# A helical minibinder against a DsrE family protein

An exposed leucine among charged side chains poses a mixed chemical problem: a binder has little nonpolar surface to bury and must accommodate the charges around it. On this target, a DsrE family protein from Pseudomonadota, the leucine shares a helix with glutamates and an arginine, and a nearby loop adds an aspartate.

Target sequence: MLGASLPALAQGDAIKVVYHLNEGIEQAARASGNLRNHLGADPNAKIQVVTHGRGIDFLLKDAKNSAGAAFSNDVEELSLRGVEFKVCRNTLQSRKIDPAQIIADGKIAPSGVAEVARLQAKEGYVYLRP

Starting binder, with 69 residues and three helices: SEYMEKAVREKYQPVHLAMEKKGASAGDQERILNLFVQARRAARDPKVSDAEVRRMLREAMKVVNKVLA

Computed backbone of the complex, before any changes:
Amino acid sequence: MLGASLPALAQGDAIKVVYHLNEGIEQAARASGNLRNHLGADPNAKIQVVTHGRGIDFLLKDAKNSAGAAFSNDVEELSLRGVEFKVCRNTLQSRKIDPAQIIADGKIAPSGVAEVARLQAKEGYVYLRP
Amino acid sequence: SEYMEKAVREKYQPVHLAMEKKGASAGDQERILNLFVQARRAARDPKVSDAEVRRMLREAMKVVNKVLA
């Protein structure tokens, strides 16, 4: 049996999770800790973090975590471990934020809430809200 | 290149697990994470060759091997 020791689950049976962030920096800080614990328990998890409202704030270039360090360091680590971070385009427009202010690891989704729904309904993602 | 960016990510994951199992210090873990972050940034930079990214990975692995020794 080839591949018995390989993570075959990563090819089609991986647990897919969407983290929904809409509350700001304190929620993002909790989510960062939750994400590290989650990946420790299930390294093959497919995780997307979808943000809108104040939830996008930690993905702006100047954001600081609770320790006063650049939040981009946490995002770069988690992105390196496979986490995708998405920013609601409608939020950027309504808050008049230039997309260039989003850190490099942030991706733009047309609508944060629509993306949360789409991932669950169309791609089998389970929902978590830190 | 996208190829090297993926290679850096795939290389880091077993390193991270090994450091946790070894009980590596927070300082050593942060140092190693930063080396891989820098290699991944380099892999994204069109001005940086794949050969240079591979060199950065080799240097990162020297540090990993010392921490896990």
């Amino acid at each position: 049996m080839l591949g018995a020791s390989l993570p075959a689950l990563a090819q089609g049976d991986a647990i897919k999770v969407v983290y929904h962030l809409n509350e700001g920096i304190e929620q993002a800080a909790r989510a960062s800790g939750n994400l590290r614990n989650h990946l420790g328990a299930d390294p093959n998890a497919k995780i997307q973090v979808v943000t809108h409202g104040r939830g996008i704030d930690f993905l702006l270039k100047d954001a600081k975590n609770s320790a006063g360090a650049a939040f981009s360091n946490d995002v770069e680590e988690l992105s390196l471990r496979g986490v995708e971070f998405k920013v609601c385009r409608n939020t950027l427009q309504s808050r008049k934020i230039d997309p260039a202010q989003i850190i490099a690891d942030g991706k733009i989704a047309p609508s944060g809430v629509a993306e949360v729904a789409r991932l669950q309904a169309k791609e089998g993602y389970v929902y978590l809200r830190p | 290149s996208e190829y090297m960016e993926k290679a850096v990510r795939e290389k880091y994951q077993p390193v991270h697990l090994a450091m946790e199992k070894k009980g590596a210090s927070a300082g050593d873990q942060e140092r190693i994470l930063n080396l891989f972050v820098q290699a991944r940034r380099a892999a994204r930079d069109p001005k940086v060759s794949d050969a240079e990214v591979r060199r950065m990975l080799r240097e990162a692995m020297k540090v990993v091997n010392k921490v896990l020794a």

All structures and outcomes here are computed predictions, with no binding measurements behind them. Each trial mutates the parent sequence, meaning the best design so far, and only improvements are carried forward. Residues belong to the binder unless assigned to the target.

## Helix 1 and the exposed leucine

Trial 1 makes R9→L + Y12→E in helix 1. Both original residues rest against target L80, and Y12 also meets target R81. The pair is predicted to impair binding, and no reliable pose emerges. A carboxylate may be a poor neighbor for leucine, although either mutation could be responsible.

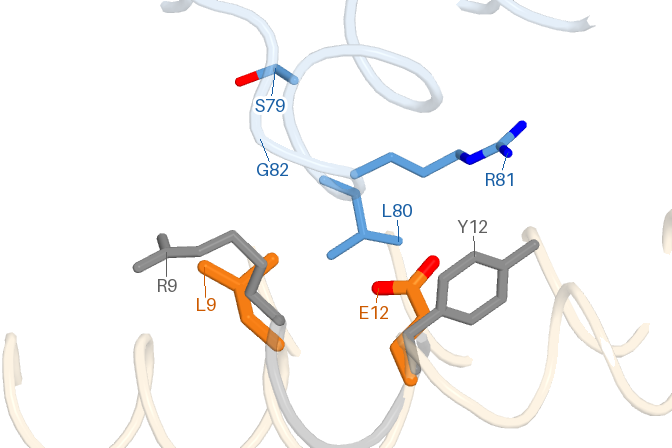
R9→L + Y12→E laid onto the parent pose near target S79, L80, R81 and G82, with old side chains gray, new ones orange and target residues blue. Each close-up shows one of several predicted models, with close polar atoms joined by dashes; the discussion ignores those that don't recur across predictions.

Trial 2, Y12→N + R41→L, changes the same tyrosine along with a helix 2 arginine that forms a salt bridge to target E76. The variant underperforms in silico, and its placement is uncertain. Giving up both an aromatic surface and a charge pair is the likely cost.

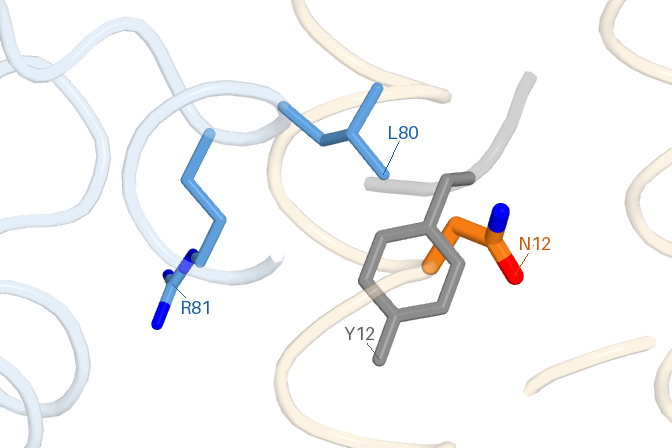
Y12→N beside target L80 and R81.

## The surface away from the target

Trial 3 makes K11→Q + R58→E, in helices 1 and 3, where neither residue keeps contact with the target. The result is superior by the score and becomes the parent sequence. The new side chains also stay out of the interface, so contacts do not explain the gain.

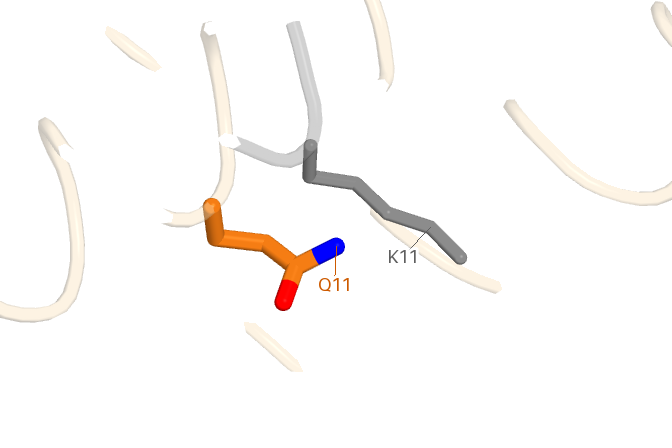
K11→Q, with no target residue close enough to draw.

Trial 4, E59→D, shortens a helix 3 acid that has no lasting target partner. Predicted binding is about unchanged, and E59 stays. Aspartate keeps the charge and likewise finds no partner, which may be why it matters so little.

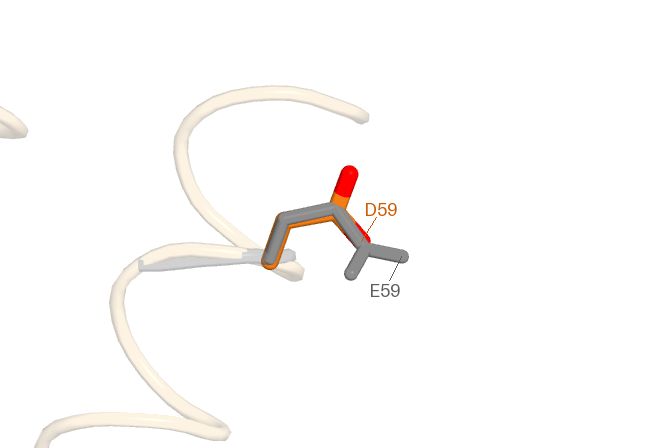
E59→D, with the old binder laid onto the new pose and no target residue nearby.

## The face along the target helix

Trial 5 makes Y12→M, replacing the ring that lies on target L80. This is predicted to destabilize the complex, and the binder has no dependable pose. Because methionine is also nonpolar, this single mutation suggests that hydrophobicity is not enough: tyrosine's flat shape or hydroxyl may matter.

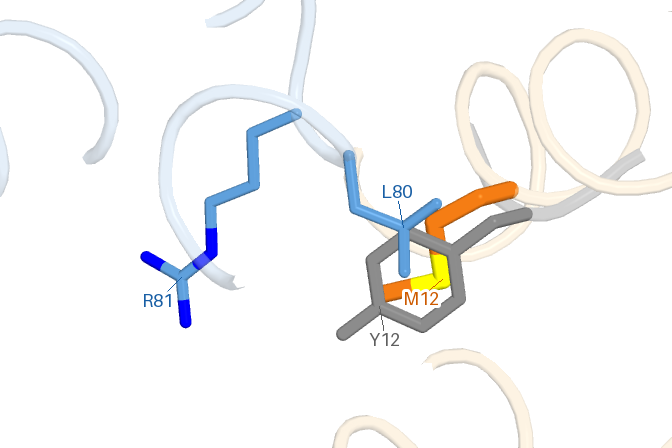
Y12→M near target L80 and R81.

Trial 6 is H16→R + L33→F. In helix 1, H16 touches and hydrogen-bonds to target R81, while L33 in helix 2 leans on target E77. The variant is inferior by the score. R16 bonds to the backbone of target P43 but lies against target R81, and F33 reaches target E77 and L80. Repulsion between the arginines may outweigh the added contacts, though the phenylalanine's effect is not isolated.

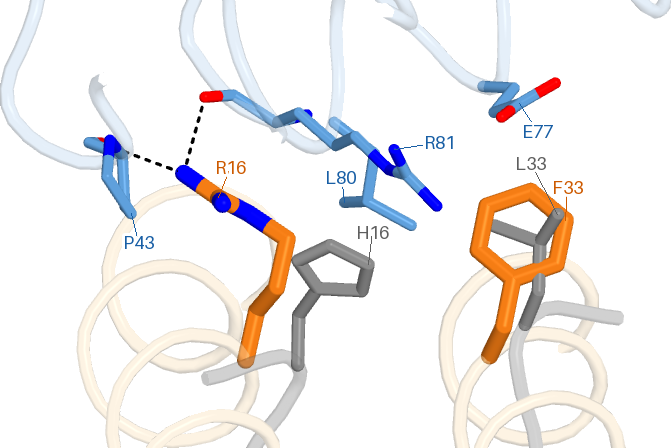
H16→R + L33→F among target P43, E77, L80 and R81.

Trial 7, Y12→L + L33→K, replaces side chains that cover target L80 and E77, respectively. It is predicted to bind far worse. No trustworthy pose shows whether lysine reaches the glutamate. The loss fits the other Y12 replacements, but K33 may contribute.

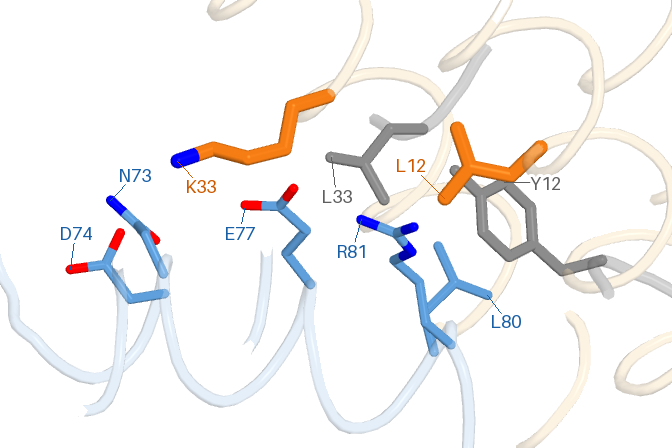
Y12→L + L33→K with target N73, D74, E77, L80 and R81.

Trial 8 makes H16→Y + R40→T. H16 partners target R81, while R40 in helix 2 hydrogen-bonds to target S79, touches target L80 and pairs with target D105. The variant underperforms by a wide margin in silico and cannot be placed confidently. Threonine is uncharged and probably too short to span those partners, and tyrosine may fit poorly at position 16.

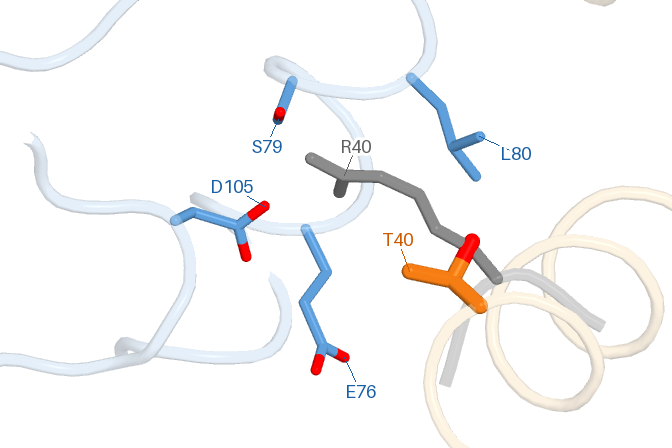
R40→T laid onto the parent pose, with target E76, S79, L80 and D105.

## The periphery and the end of the target helix

Trial 9, E5→D + R54→Q, alters positions in helices 1 and 3 that lack persistent target contacts. It is predicted to improve binding, and both mutations join the parent sequence. Neither new residue engages the target, but the pose shifts: R9 now touches target G82 and hydrogen-bonds to the backbone of target S79 and G82. The benefit may therefore be indirect, and it cannot be assigned to either mutation.

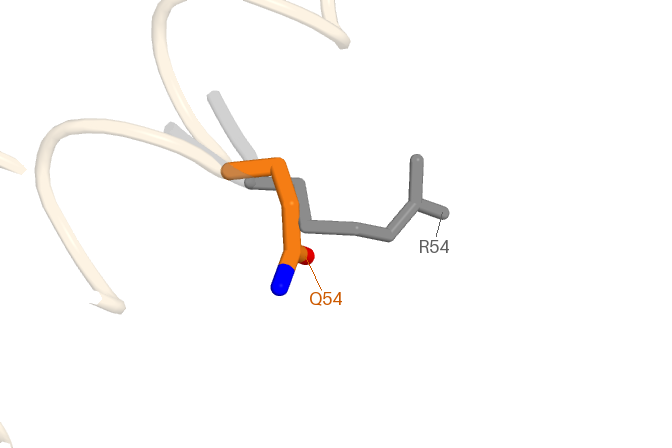
R54→Q, with no target residue within drawing range.

Trial 10 makes R9→V + H16→V. In this parent, R9 bonds to the backbone of target S79, G82 and V83 and lies against target L80 and G82, while H16 only grazes target R81. The pair is predicted to bind worse. In a shifted pose, V9 just brushes target L80 and V16 has no stable contact. L17 loses target P43, and L33 and F36 lose target L80. Carbonyls at a helix end welcome hydrogen-bond donors, so valine's lack of a side-chain donor is a plausible cause.

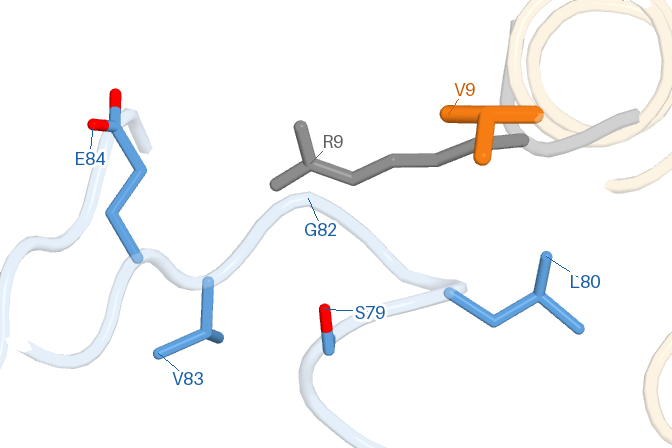
R9→V near target S79, L80, G82, V83 and E84.

Trial 11, R9→I + R40→K, replaces that backbone-binding arginine and the one spanning target S79, L80 and D105. By the score, it is inferior. I9 retains only packing against target L80. K40 keeps the salt bridge and touches target S79 and L80, but loses the hydrogen bond. Elsewhere, L33 leaves target L80, D5 approaches the like charge of target D105, and R44 gains a bond to the backbone of target A104. Packing and charge apparently cannot replace the arginines' hydrogen bonds, though the two mutations remain entangled.

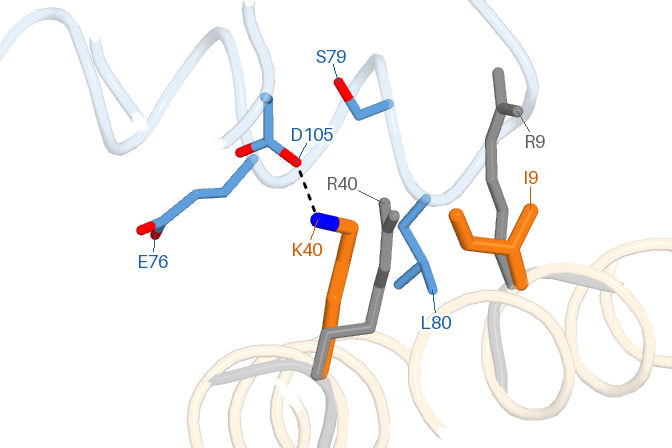
R9→I + R40→K, with the old binder laid onto the new pose, near target E76, S79, L80 and D105.

## The nonpolar center and its rim

Trial 12 is V8→I + F36→L. V8 in helix 1 skims target L80, and F36 in helix 2 sits against it. The pair is predicted to destabilize the complex greatly. Both replacements keep those contacts, yet R9 loses its packing on target L80 and G82 and its bond to the latter. Altered shape around the leucine may disturb the neighboring arginine.

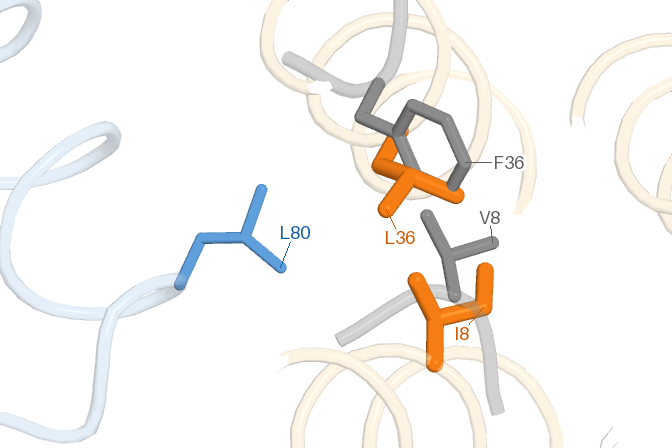
V8→I + F36→L around target L80.

Trial 13 makes V37→W + R44→W in helix 2. V37 lightly touches target E76 and L80, while R44 rests on target A104 and forms a salt bridge with target D105. The variant is far inferior by the score, with no well-defined pose. Crowding by the large rings, the missing charge, or both could be responsible.

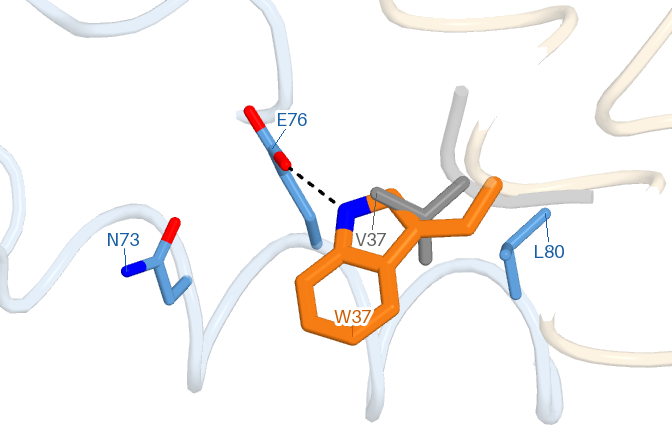
V37→W near target N73, E76 and L80.

Trial 14 is L17→Y + R41→M. L17 in helix 1 contacts target P43, and R41 hydrogen-bonds to target N73 and pairs with target E76. These mutations are predicted to impair binding. Neither new residue holds a contact, and L33 loses target L80, although Q13 and H16 settle against target R81. As in trial 2, removing the positive charge at position 41 may be part of the cost.

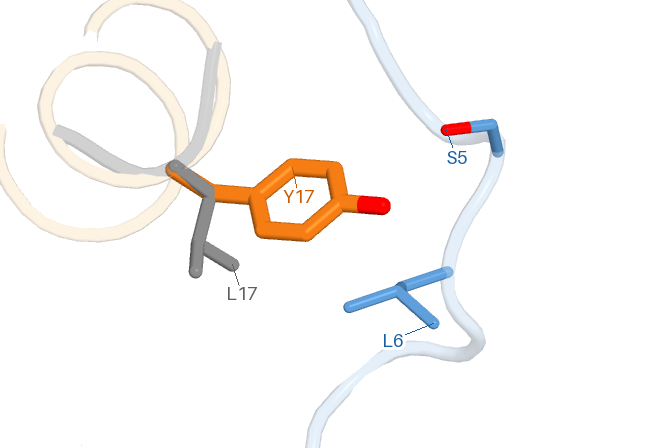
L17→Y, with the old binder laid onto the new pose, near target S5 and L6.

Trial 15, Q13→N, shortens a helix 1 amide that only grazes target L80, R81 and G82. It underperforms severely in silico. N13 has no lasting contact, and the pose moves. V37 gains packing on target E76, but R9 loses its hold on target G82 and its backbone bond to target S79. Glutamine's extra reach may help set the binder's position.

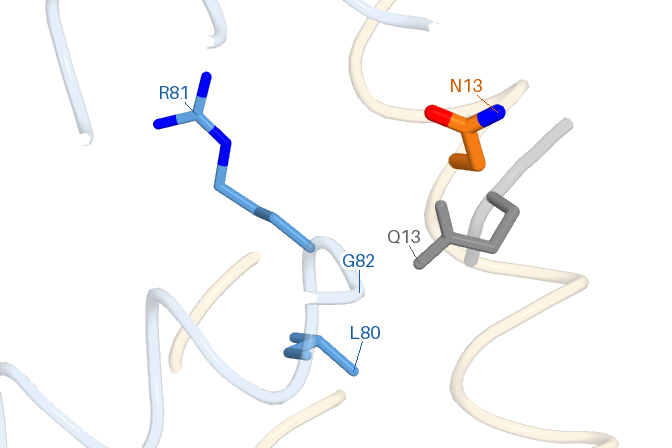
Q13→N beside target L80, R81 and G82.

## The charged flanks of the target helix

Trial 16 makes V37→K, where valine has only glancing contact with target E76 and L80. The variant is predicted to bind far better and becomes the parent sequence. K37 hydrogen-bonds to the backbone of target N73 and lies along target E76 and E77. As the pose shifts, Q13 and H16 pack against target R81, while L33 loses target L80 and R41 loses its bond to target N73. A long, positive side chain probably suits this acidic patch, although K37 shows no salt bridge.

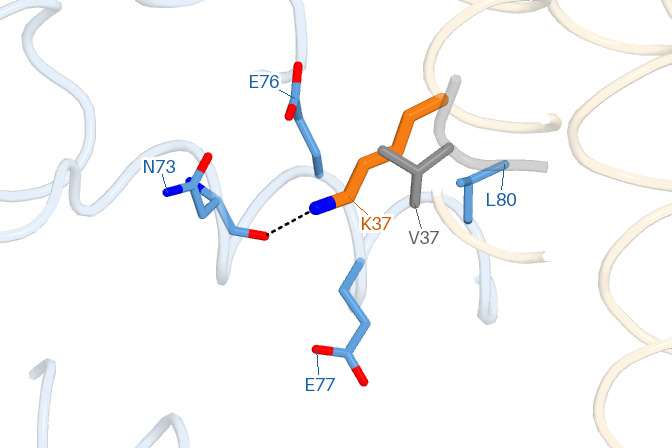
V37→K among target N73, E76, E77 and L80.

Trial 17 makes H16→F, where histidine again touches and hydrogen-bonds to target R81. The mutation is predicted to impair binding sharply, leaving no credible pose. Phenylalanine keeps a ring but lacks histidine's nitrogens, which suggests that a compact hydrogen-bond acceptor suits this position.

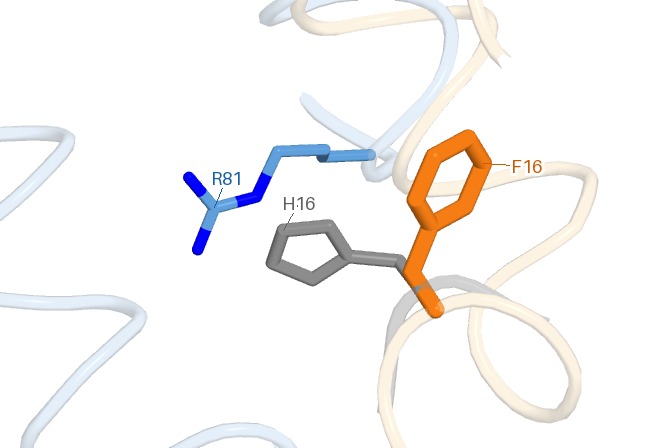
H16→F laid onto the parent pose beside target R81.

## The whole interface

The best design comes from trial 16 and carries E5→D + K11→Q + V37→K + R54→Q + R58→E. It far outperforms the starting binder in silico, and its interface is confidently predicted.

Final sequence: SEYMDKAVREQYQPVHLAMEKKGASAGDQERILNLFKQARRAARDPKVSDAEVQRMLEEAMKVVNKVLA

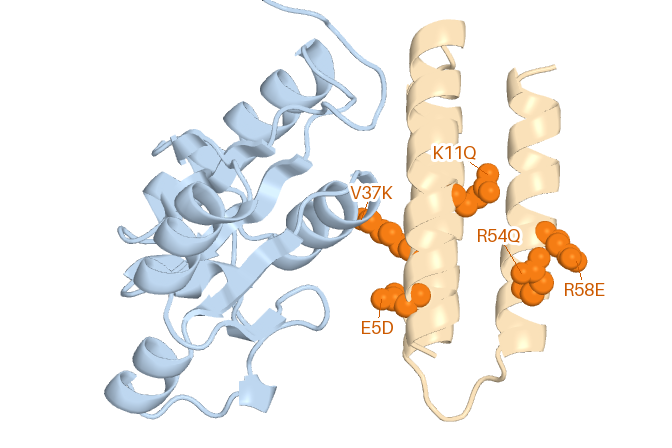
The final complex, with the target pale blue, the binder pale orange and side chains that differ from the start as orange spheres.

The predictions favor surrounding target L80 with aromatic Y12 and F36 and with arginines at positions 9 and 40. R9 also bonds to the backbone where the target helix ends, while R40 links target S79 and D105. Along helix 2, they favor long, positive side chains: K37 beside target E76 and E77, R41 at target E76, and R44 at target D105. On helix 1, Q13 and H16 suit target R81, and L17 covers target P43.

Single mutations give the clearest support for tyrosine at 12, glutamine at 13, histidine at 16 and lysine at 37; the other preferences rest on paired changes. The predictions argue against removing the Y12 ring, shortening Q13, trading hydrogen-bonding side chains for nonpolar ones and, less certainly, placing a positive charge beside target R81.